Antibody mutations at the surface of KhpA

The target is KhpA, an RNA-binding protein from Eubacteriales. Its site spans helices, strands and loops, mixing hydrophobic side chains with charged ones.

Target sequence: MSTDISELQELLLFLCRSLVLDTEAVQVKIDEQGNTVAMKVTCSPDDMGRLIGRGGRRAQAIRVLMKAKASQVDRRVVIDFVD

Starting antibody Fv: VH: DVQLQESGPSLVKPSQTLSLTCSVTGDSTTIFRISWIRKFPGNRLEYMGFVYYKGITYYNPSLKSRISITRDTSKNQYYLDLNSVTTEDTATYYCANTYNDYWGQGTLVTVSA VL: DIVLTQSPATLSVTPGNSVSLSCRASQSVDEYVHWYQQKSHESPRLLIKYADFRDSGIPSRFSGSGSGTDFTLSINSVETEDFGMYFCQQNLDLFKTFGGGTKLEIK

Predicted starting complex, target first:
Amino acid sequence: MSTDISELQELLLFLCRSLVLDTEAVQVKIDEQGNTVAMKVTCSPDDMGRLIGRGGRRAQAIRVLMKAKASQVDRRVVIDFVD
Amino acid sequence: DVQLQESGPSLVKPSQTLSLTCSVTGDSTTIFRISWIRKFPGNRLEYMGFVYYKGITYYNPSLKSRISITRDTSKNQYYLDLNSVTTEDTATYYCANTYNDYWGQGTLVTVSA
Amino acid sequence: DIVLTQSPATLSVTPGNSVSLSCRASQSVDEYVHWYQQKSHESPRLLIKYADFRDSGIPSRFSGSGSGTDFTLSINSVETEDFGMYFCQQNLDLFKTFGGGTKLEIK
């Protein structure tokens, strides 16, 4: 895994772990196609609502932050909250 | 592998409640969200809402006053109730887990006097 | 609410030729557009995720592009099994909507 993708993964893990109760259940799986990096977040089922937030607002905020970081490394990132 | 199947009446009268069941069989340990989607006679698709693990729901705002999605975890079944139906609710109804691309075969419900 | 407008409504093509289908969003959905295929008497089938990420098992003649508000599904060298309905769907978090669909039919 490249340093750039490792930094993206670490940031997403940090953000997600800061919002859940079971921090050790948070996982981020990477899948790449071309310039697109798809980052799949899994967590305890009880915690997924905490990541998504009311009306999806936390998920949107996470995506905004990750998009800003990804632009620094010329990658297109997409975030999936896998349920 | 997971299979989803819709069941319920094919004909409902206006003003009544449309009630459907989605039965989930197979290895369902990765299925935490079941969505209901309908296809109208013009081929238009509408995402109606979903129920998430532990009963958390999200409903399409256009249906929010009429829709209820619930589950029975002991039967691995999910239910759609749509109140006060009109002929405009005639559609093929699907239950799905769209993240893993699992869909039921769909059930046509006609709302007619 | 995000409205997805697909064009054309119907596209007639001779097998072997290539086509492009358009999906336009009323506001930016970044990369979060999926494309589904639905053949007669079948349930929808996911083709493309995140505008350009082909789902597993989907033939390479299907490709997607776009970001923001304008999205395209391309089918290179259409095969007879490709005829049917094509829908785009925005997948920005919980608010999910479908486009009105494009019917791909034999010329």
């Amino acid at each position: 895994m490249s340093t750039d993708i490792s930094e993206l993964q670490e940031l997403l893990l940090f953000l997600c772990r800061s919002l859940v109760l079971d921090t050790e259940a948070v996982q981020v799986k990477i899948d790449e196609q071309g310039n697109t990096v798809a980052m799949k977040v899994t967590c305890s089922p009880d915690d997924m609502g905490r990541l998504i937030g009311r009306g999806g607002r936390r998920a949107q905020a996470i995506r905004v932050l990750m998009k800003a970081k990804a632009s620094q490394v010329d990658r297109r990132v997409v975030i999936d909250f896998v349920d | 592998d997971v299979q989803l199947q819709e069941s319920g009446p094919s004909l409902v009268k206006p003003s009544q409640t449309l009630s459907l069941t989605c039965s989930v069989t197979g290895d369902s340990t990765t299925i935490f969200r079941i969505s209901w989607i309908r296809k109208f006679p013009g081929n238009r698709l509408e995402y109606m809402g979903f129920v998430y693990y532990k009963g958390i729901t999200y409903y399409n705002p256009s249906l929010k006053s009429r829709i209820s999605i619930t589950r029975d975890t002991s039967k691995n079944q999910y239910y759609l109730d749509l109140n006060s139906v009109t002929t405009e609710d005639t559609a093929t109804y699907y239950c799905a887990n769209t993240y893993n691309d699992y869909w039921g075969q769909g059930t046509l419900v006609t709302v007619s006097a | 609410d995000i409205v997805l407008t697909q064009s054309p409504a119907t596209l007639s093509v001779t097998p072997g030729n290539s086509v492009s289908l358009s999906c336009r969003a009323s506001q930016s959905v970044d990369e979060y557009v999926h494309w589904y295929q639905q053949k007669s008497h079948e349930s929808p089938r996911l083709l493309i995720k995140y505008a350009d990420f082909r789902d597993s098992g989907i033939p390479s003649r299907f490709s997607g592009s776009g970001s923001g508000t304008d999205f395209t599904l391309s089918i290179n060298s259409v095969e007879t099994e490709d005829f049917g309905m094509y829908f785009c769907q925005q997948n920005l978090d919980l608010f999910k909507t479908f486009g009105g669909g494009t019917k791909l039919e034999i010329k």

Numbering is sequential along each chain. Antibody residues are marked heavy or light; all others are the target's. Every structure and binding change here is computed rather than measured. Each step mutates the current lead, initially the starting antibody.

Q: Would you expect heavy phenylalanine 32 to leucine, light aspartate 30 to threonine, light tyrosine 32 to aspartate and light aspartate 93 to glutamate to help engagement? The phenylalanine touches Pro45 and Asp83; the tyrosine, Arg63, Val78 and Ile79.

A: No, they should greatly hinder it. No reliable complex emerges, perhaps because both rings are lost.

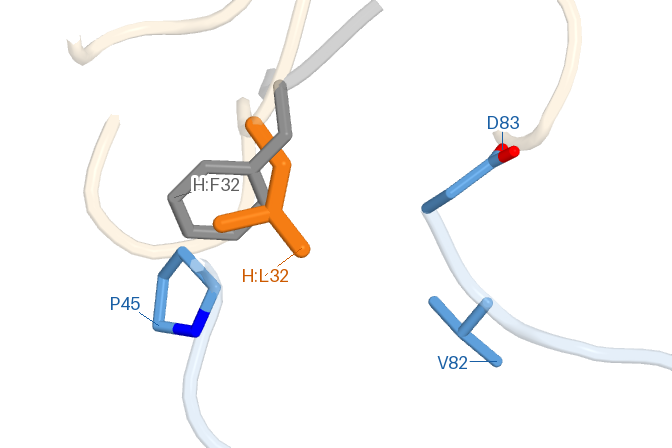
Heavy phenylalanine 32 (gray) to leucine (orange), with target Pro45, Val82 and Asp83 (blue). Only one of the repeated predictions is pictured each time, with dashes for its possible hydrogen bonds; only those that persist from model to model count as bonds in the text.

Q: Is predicted affinity lost with heavy tyrosine 53 to phenylalanine, light tyrosines 32 and 50 to glutamine and light phenylalanine 53 to tyrosine? Both light tyrosines rest against Val78.

A: Yes, predicted affinity falls sharply, and the antibody's placement becomes uncertain. Glutamine probably covers Val78 poorly.

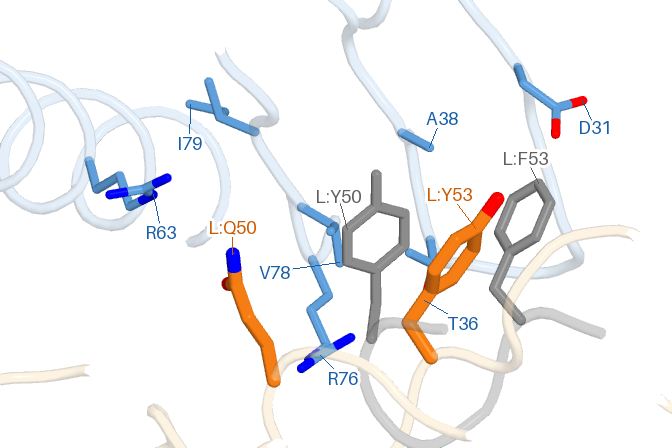
Light phenylalanine 53 to tyrosine and tyrosine 50 to glutamine, with target Thr36, Ala38 and Val78.

Q: Comment on whether heavy phenylalanine 32 to lysine, heavy isoleucine 56 to phenylalanine, light glutamate 31 to leucine and light phenylalanine 53 to tryptophan favour binding. The isoleucine has no steady partner, the glutamate pairs with Arg76, and light Phe53 covers Asp31 through Gln33.

A: They favour predicted binding and are carried forward. Heavy Phe56 reaches Ile52, light Leu31 lies against Arg76 and Val78, and light Trp53 hydrogen-bonds to Gln33. Added hydrophobic contact may outweigh losing the salt bridge and heavy Phe32's contacts.

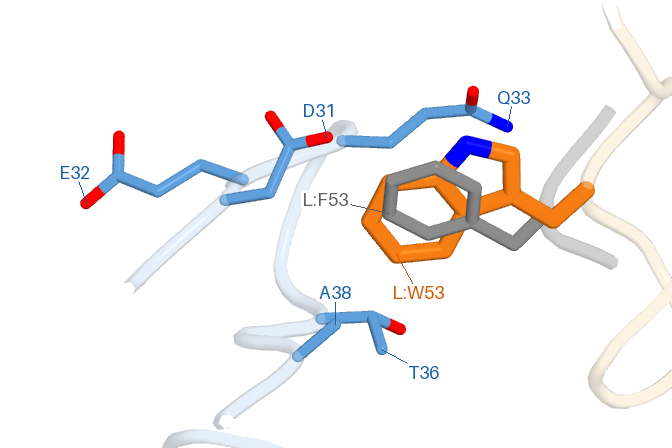
Light phenylalanine 53 to tryptophan, with target Asp31, Glu32 and Gln33.

Q: Should heavy tyrosine 52 to arginine, light leucine 31 to valine, light tyrosine 50 to arginine and light leucine 94 to threonine help engagement? Their partners include Met48, Val78 and Ile52.

A: No, engagement should suffer badly. No dependable arrangement is found; arginines plausibly suit these hydrophobic patches poorly.

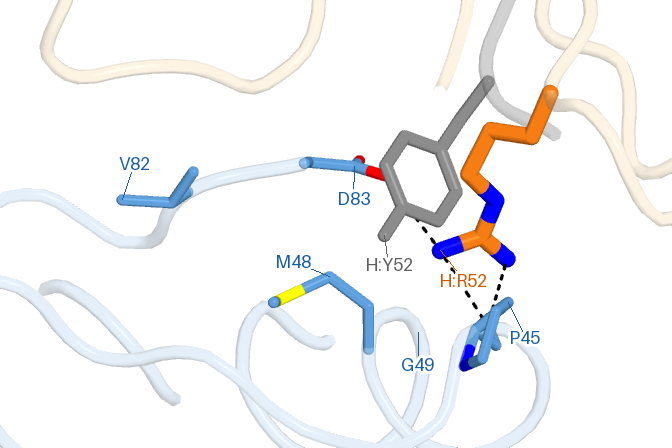
Heavy tyrosine 52 to arginine, with target Pro45 and Met48.

Q: Do light tyrosine 50 to lysine and light arginine 54 to isoleucine cost predicted affinity? The tyrosine meets Val78 and hydrogen-bonds to Asp80; the arginine only grazes Gln33.

A: Yes, the computed loss is large, leaving no convincing complex. Losing the ring is the likelier cause, even though lysine complements Asp80's charge.

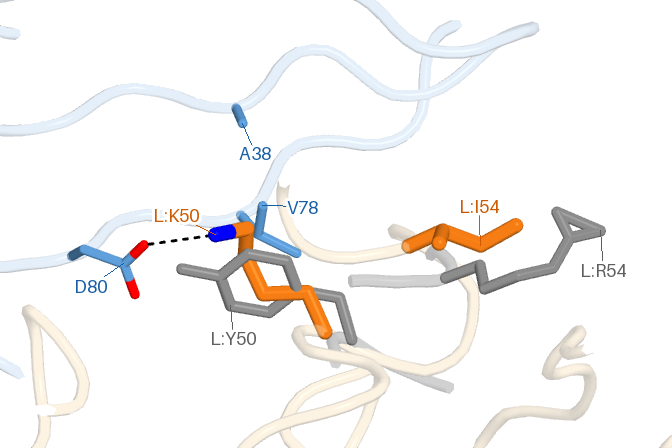
Light tyrosine 50 to lysine and arginine 54 to isoleucine, with target Val78 and Asp80.

Q: Do heavy arginine 33 to glutamine and light leucine 92 to phenylalanine favour or disfavour binding? The arginine salt-bridges Asp83; the leucine's backbone hydrogen-bonds to Arg63.

A: They strongly favour modelled binding and join the current lead. Heavy Gln33 contacts Val82 and hydrogen-bonds to Asp83's backbone, while light Phe92 adds packing and a backbone hydrogen bond with Gln60. Light Tyr32 also gains a hydrogen bond to Arg63. Together these apparently outweigh the salt bridge.

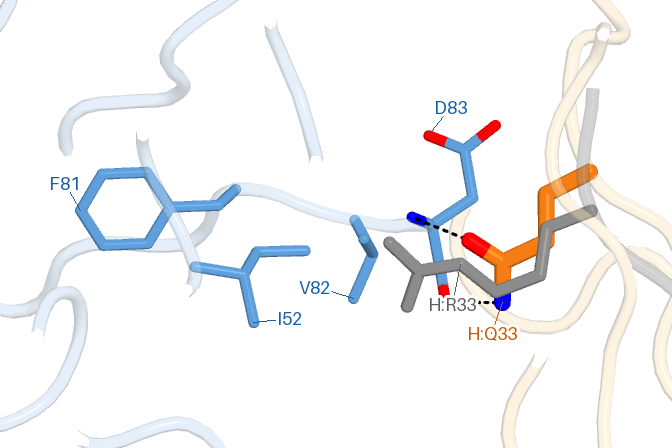
Heavy arginine 33 to glutamine, with target Val82 and Asp83.

Q: Would you expect heavy tyrosine 53 to serine, heavy lysine 54 to glycine, heavy threonine 98 to glycine and light asparagine 91 to serine to help? The tyrosine touches Pro45; the asparagine hydrogen-bonds to Asp80.

A: Yes, they should help, and all are kept. Those contacts go, but heavy Ser53 hydrogen-bonds to Asp83, and heavy Tyr52 reaches Ile52 and Phe81's backbone. Smaller neighbours may let that ring settle closer.

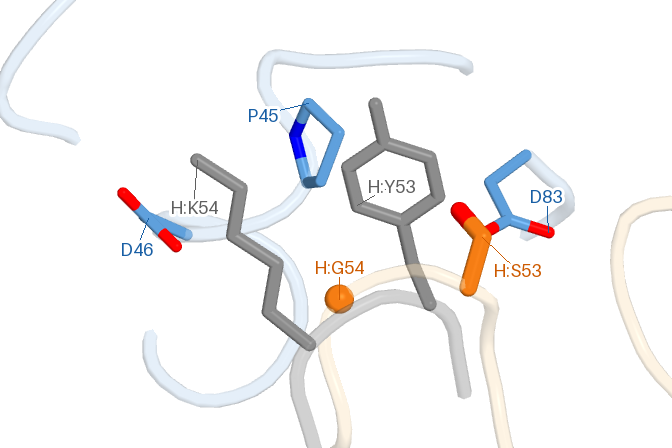
Heavy tyrosine 53 to serine and lysine 54 to glycine, with target Pro45, Asp46 and Asp83.

Q: Does predicted affinity fall with heavy tyrosine 52 to valine, heavy glycine 54 to serine, heavy tyrosine 99 to tryptophan and light tyrosine 32 to glutamate? The tyrosines' partners include Met48, Val82 and Arg63, respectively.

A: Yes, a steep fall is predicted. Heavy Val52 loses steady contact, and light Glu32 trades hydrogen bonds with Arg63 and Ile79 for a Lys67 salt bridge, probably a poor exchange.

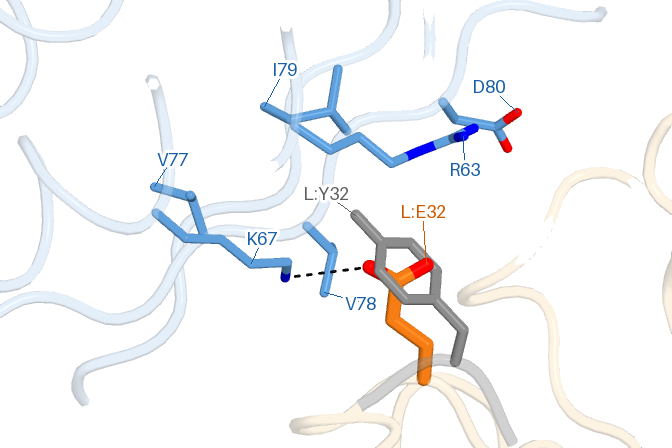
Light tyrosine 32 to glutamate, with target Arg63, Lys67 and Ile79.

Q: Comment on whether heavy tyrosine 58 to phenylalanine and light aspartate 55 to glutamate favour binding. Neither original residue steadily contacts KhpA.

A: Predicted binding is about the same, so the current lead stays. Both remain out of contact, which likely explains this.

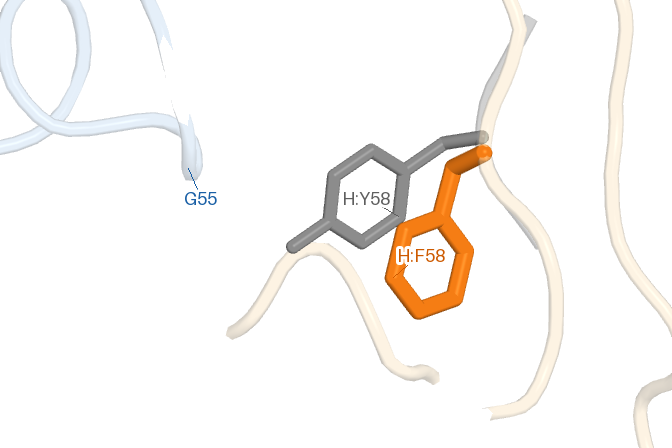
Heavy tyrosine 58 to phenylalanine, with target Gly55.

Q: Should heavy threonine 30 to arginine and light valine 33 to leucine help engagement? Both positions lack lasting target contacts.

A: No, modelled engagement seems unaffected, and neither is kept. The arginine merely brushes Asp83, presumably too lightly to matter.

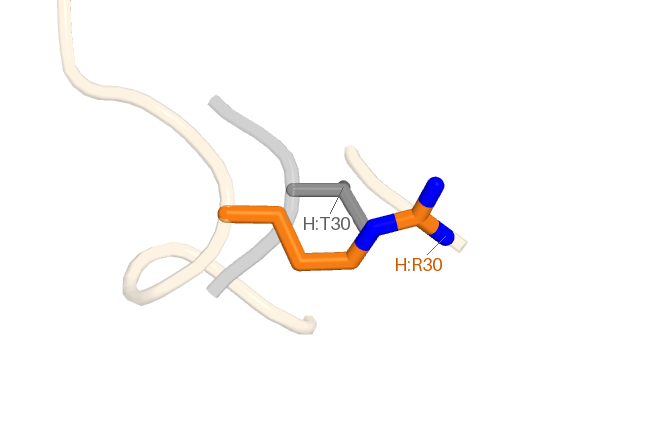
Heavy threonine 30 to arginine, with no target residue close enough to show.

Q: Is predicted affinity lost with light-chain aspartate 30 to alanine, tryptophan 53 to tyrosine, arginine 54 to threonine and serine 91 to tryptophan? The aspartate pairs with Lys67; light Trp53 spans strand residues including Ala38.

A: Yes, computed affinity drops. Light Tyr53 hydrogen-bonds to Asp31 and light Trp91 reaches Val82, but these gains may not repay the lost salt bridge and the smaller ring at light 53.

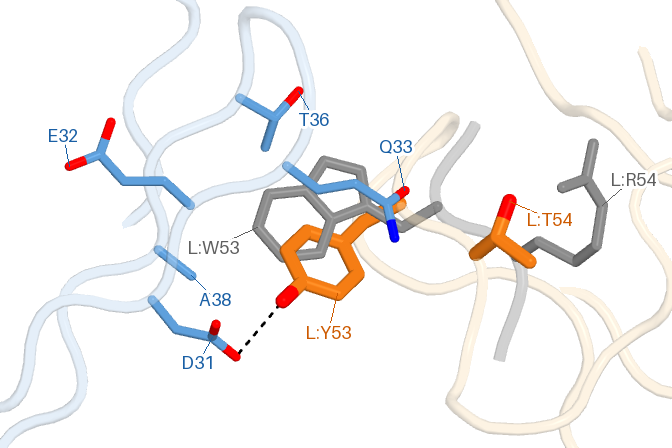
Light tryptophan 53 to tyrosine and arginine 54 to threonine, with target Asp31, Gln33 and Ala38.

Q: Do heavy tyrosines 58 and 99 to glutamine, light tyrosine 32 to aspartate and light phenylalanine 92 to glutamine favour or disfavour binding? Heavy Tyr99 touches Lys40 and Val82; both light residues hydrogen-bond to Arg63.

A: They strongly disfavour predicted binding. All the replacements make only glancing contacts, suggesting that smaller polar groups cannot fill the rings' space.

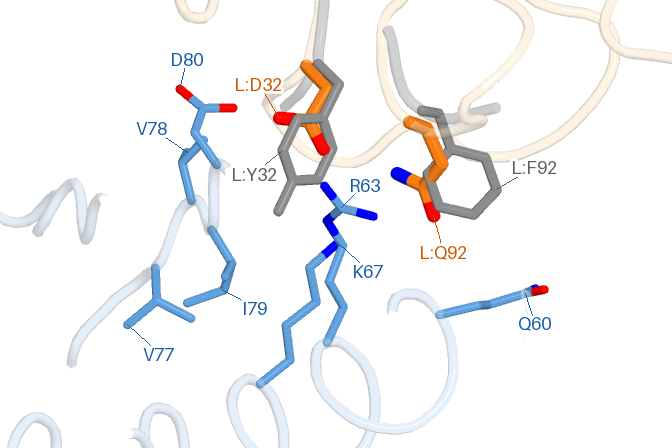
Light tyrosine 32 to aspartate and phenylalanine 92 to glutamine, with target Gln60, Arg63 and Val78.

Q: Would you expect heavy tyrosine 52 to lysine, light aspartate 30 to glutamate, light tryptophan 53 to isoleucine and light aspartate 93 to asparagine to help? The tyrosine contacts Met48, Ile52, Phe81 and Asp83.

A: No, they should hinder engagement severely. Heavy Lys52 keeps the hydrogen bond to Phe81's backbone but stops packing against Phe81 and Asp83, while light Ile53 loses Asp31 and Glu32. Reduced coverage is the likely cost.

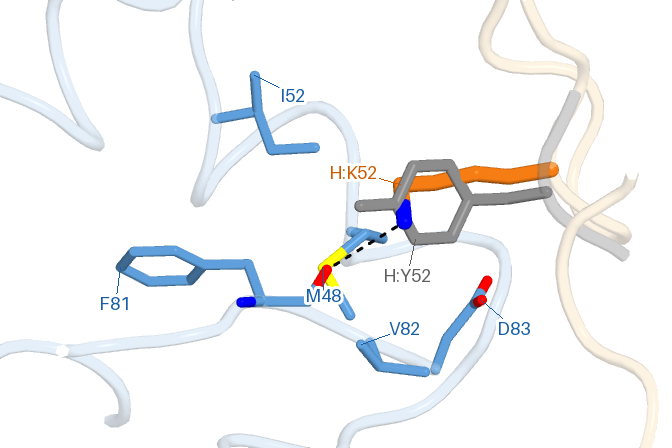
Heavy tyrosine 52 to lysine, with target Met48, Ile52 and Phe81.

Q: Does predicted affinity fall with light-chain aspartate 30 to glycine, leucine 31 to tyrosine, tyrosine 50 to serine and leucine 94 to arginine? Their respective partners include Lys67, Arg76, Asp80 and Ile52.

A: Yes, modelled affinity plunges, with no trustworthy structure to explain why. Removing light Tyr50 is again a suspect.

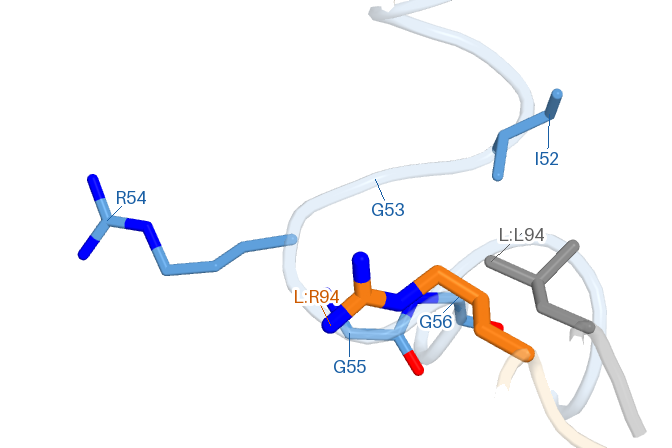
Light leucine 94 to arginine, with target Ile52, Gly55 and Gly56.

Q: Comment on whether heavy lysine 32 to glycine, heavy tyrosine 52 to proline, heavy tyrosine 58 to phenylalanine and light aspartate 30 to asparagine favour binding. The first two touch Asp83; the aspartate pairs with Lys67.

A: They greatly disfavour computed binding. Heavy Gly32 and heavy Pro52 only skim Asp83, and light Asn30 meets Lys67 without a salt bridge. Losing heavy Tyr52's broad contact probably contributes.

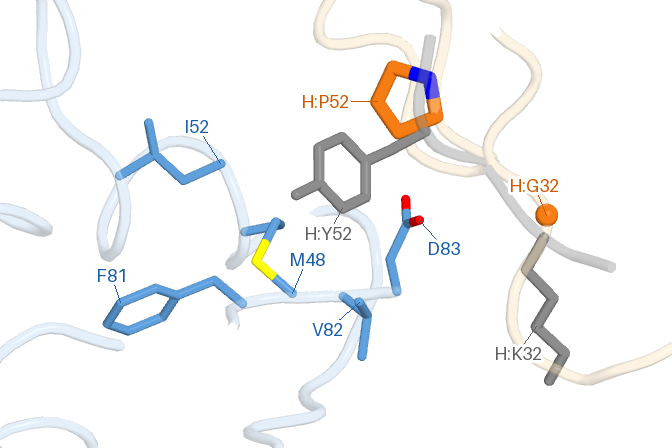
Heavy tyrosine 52 to proline and lysine 32 to glycine, with target Met48, Phe81 and Asp83.

The best design combines the mutations of the third, sixth and seventh steps and is predicted to bind far better than the start.

Final sequence: VH: DVQLQESGPSLVKPSQTLSLTCSVTGDSTTIKQISWIRKFPGNRLEYMGFVYSGGFTYYNPSLKSRISITRDTSKNQYYLDLNSVTTEDTATYYCANGYNDYWGQGTLVTVSA VL: DIVLTQSPATLSVTPGNSVSLSCRASQSVDLYVHWYQQKSHESPRLLIKYADWRDSGIPSRFSGSGSGTDFTLSINSVETEDFGMYFCQQSFDLFKTFGGGTKLEIK

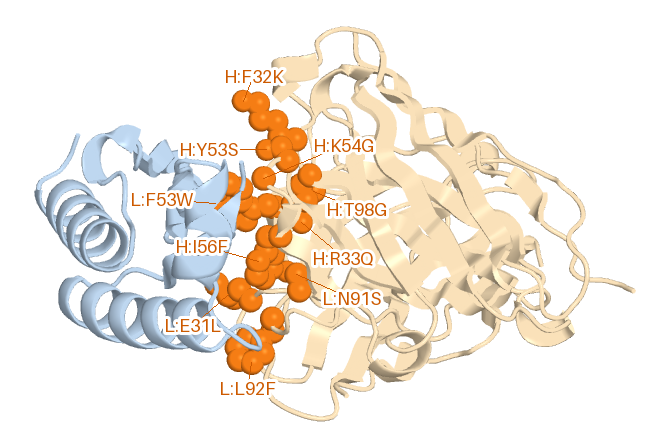
The final complex, with the target pale blue, the antibody pale orange and mutated side chains as orange spheres.

The predictions favour tyrosines that combine packing with hydrogen bonding: heavy 52 beside Met48, Ile52 and Phe81, and light 32 and 50 around Val78. They also favour tryptophan at light 53 across the strands, hydrophobic side chains at heavy 56, light 31 and light 94, and an acid at light 30 facing Lys67. Heavy Gln33 with light Phe92, and small residues at heavy 53 and 54, belong to favoured combinations, although no mutation is tested alone. The predictions argue against replacing those three tyrosines with charged or smaller residues, even where an opposite charge lies nearby.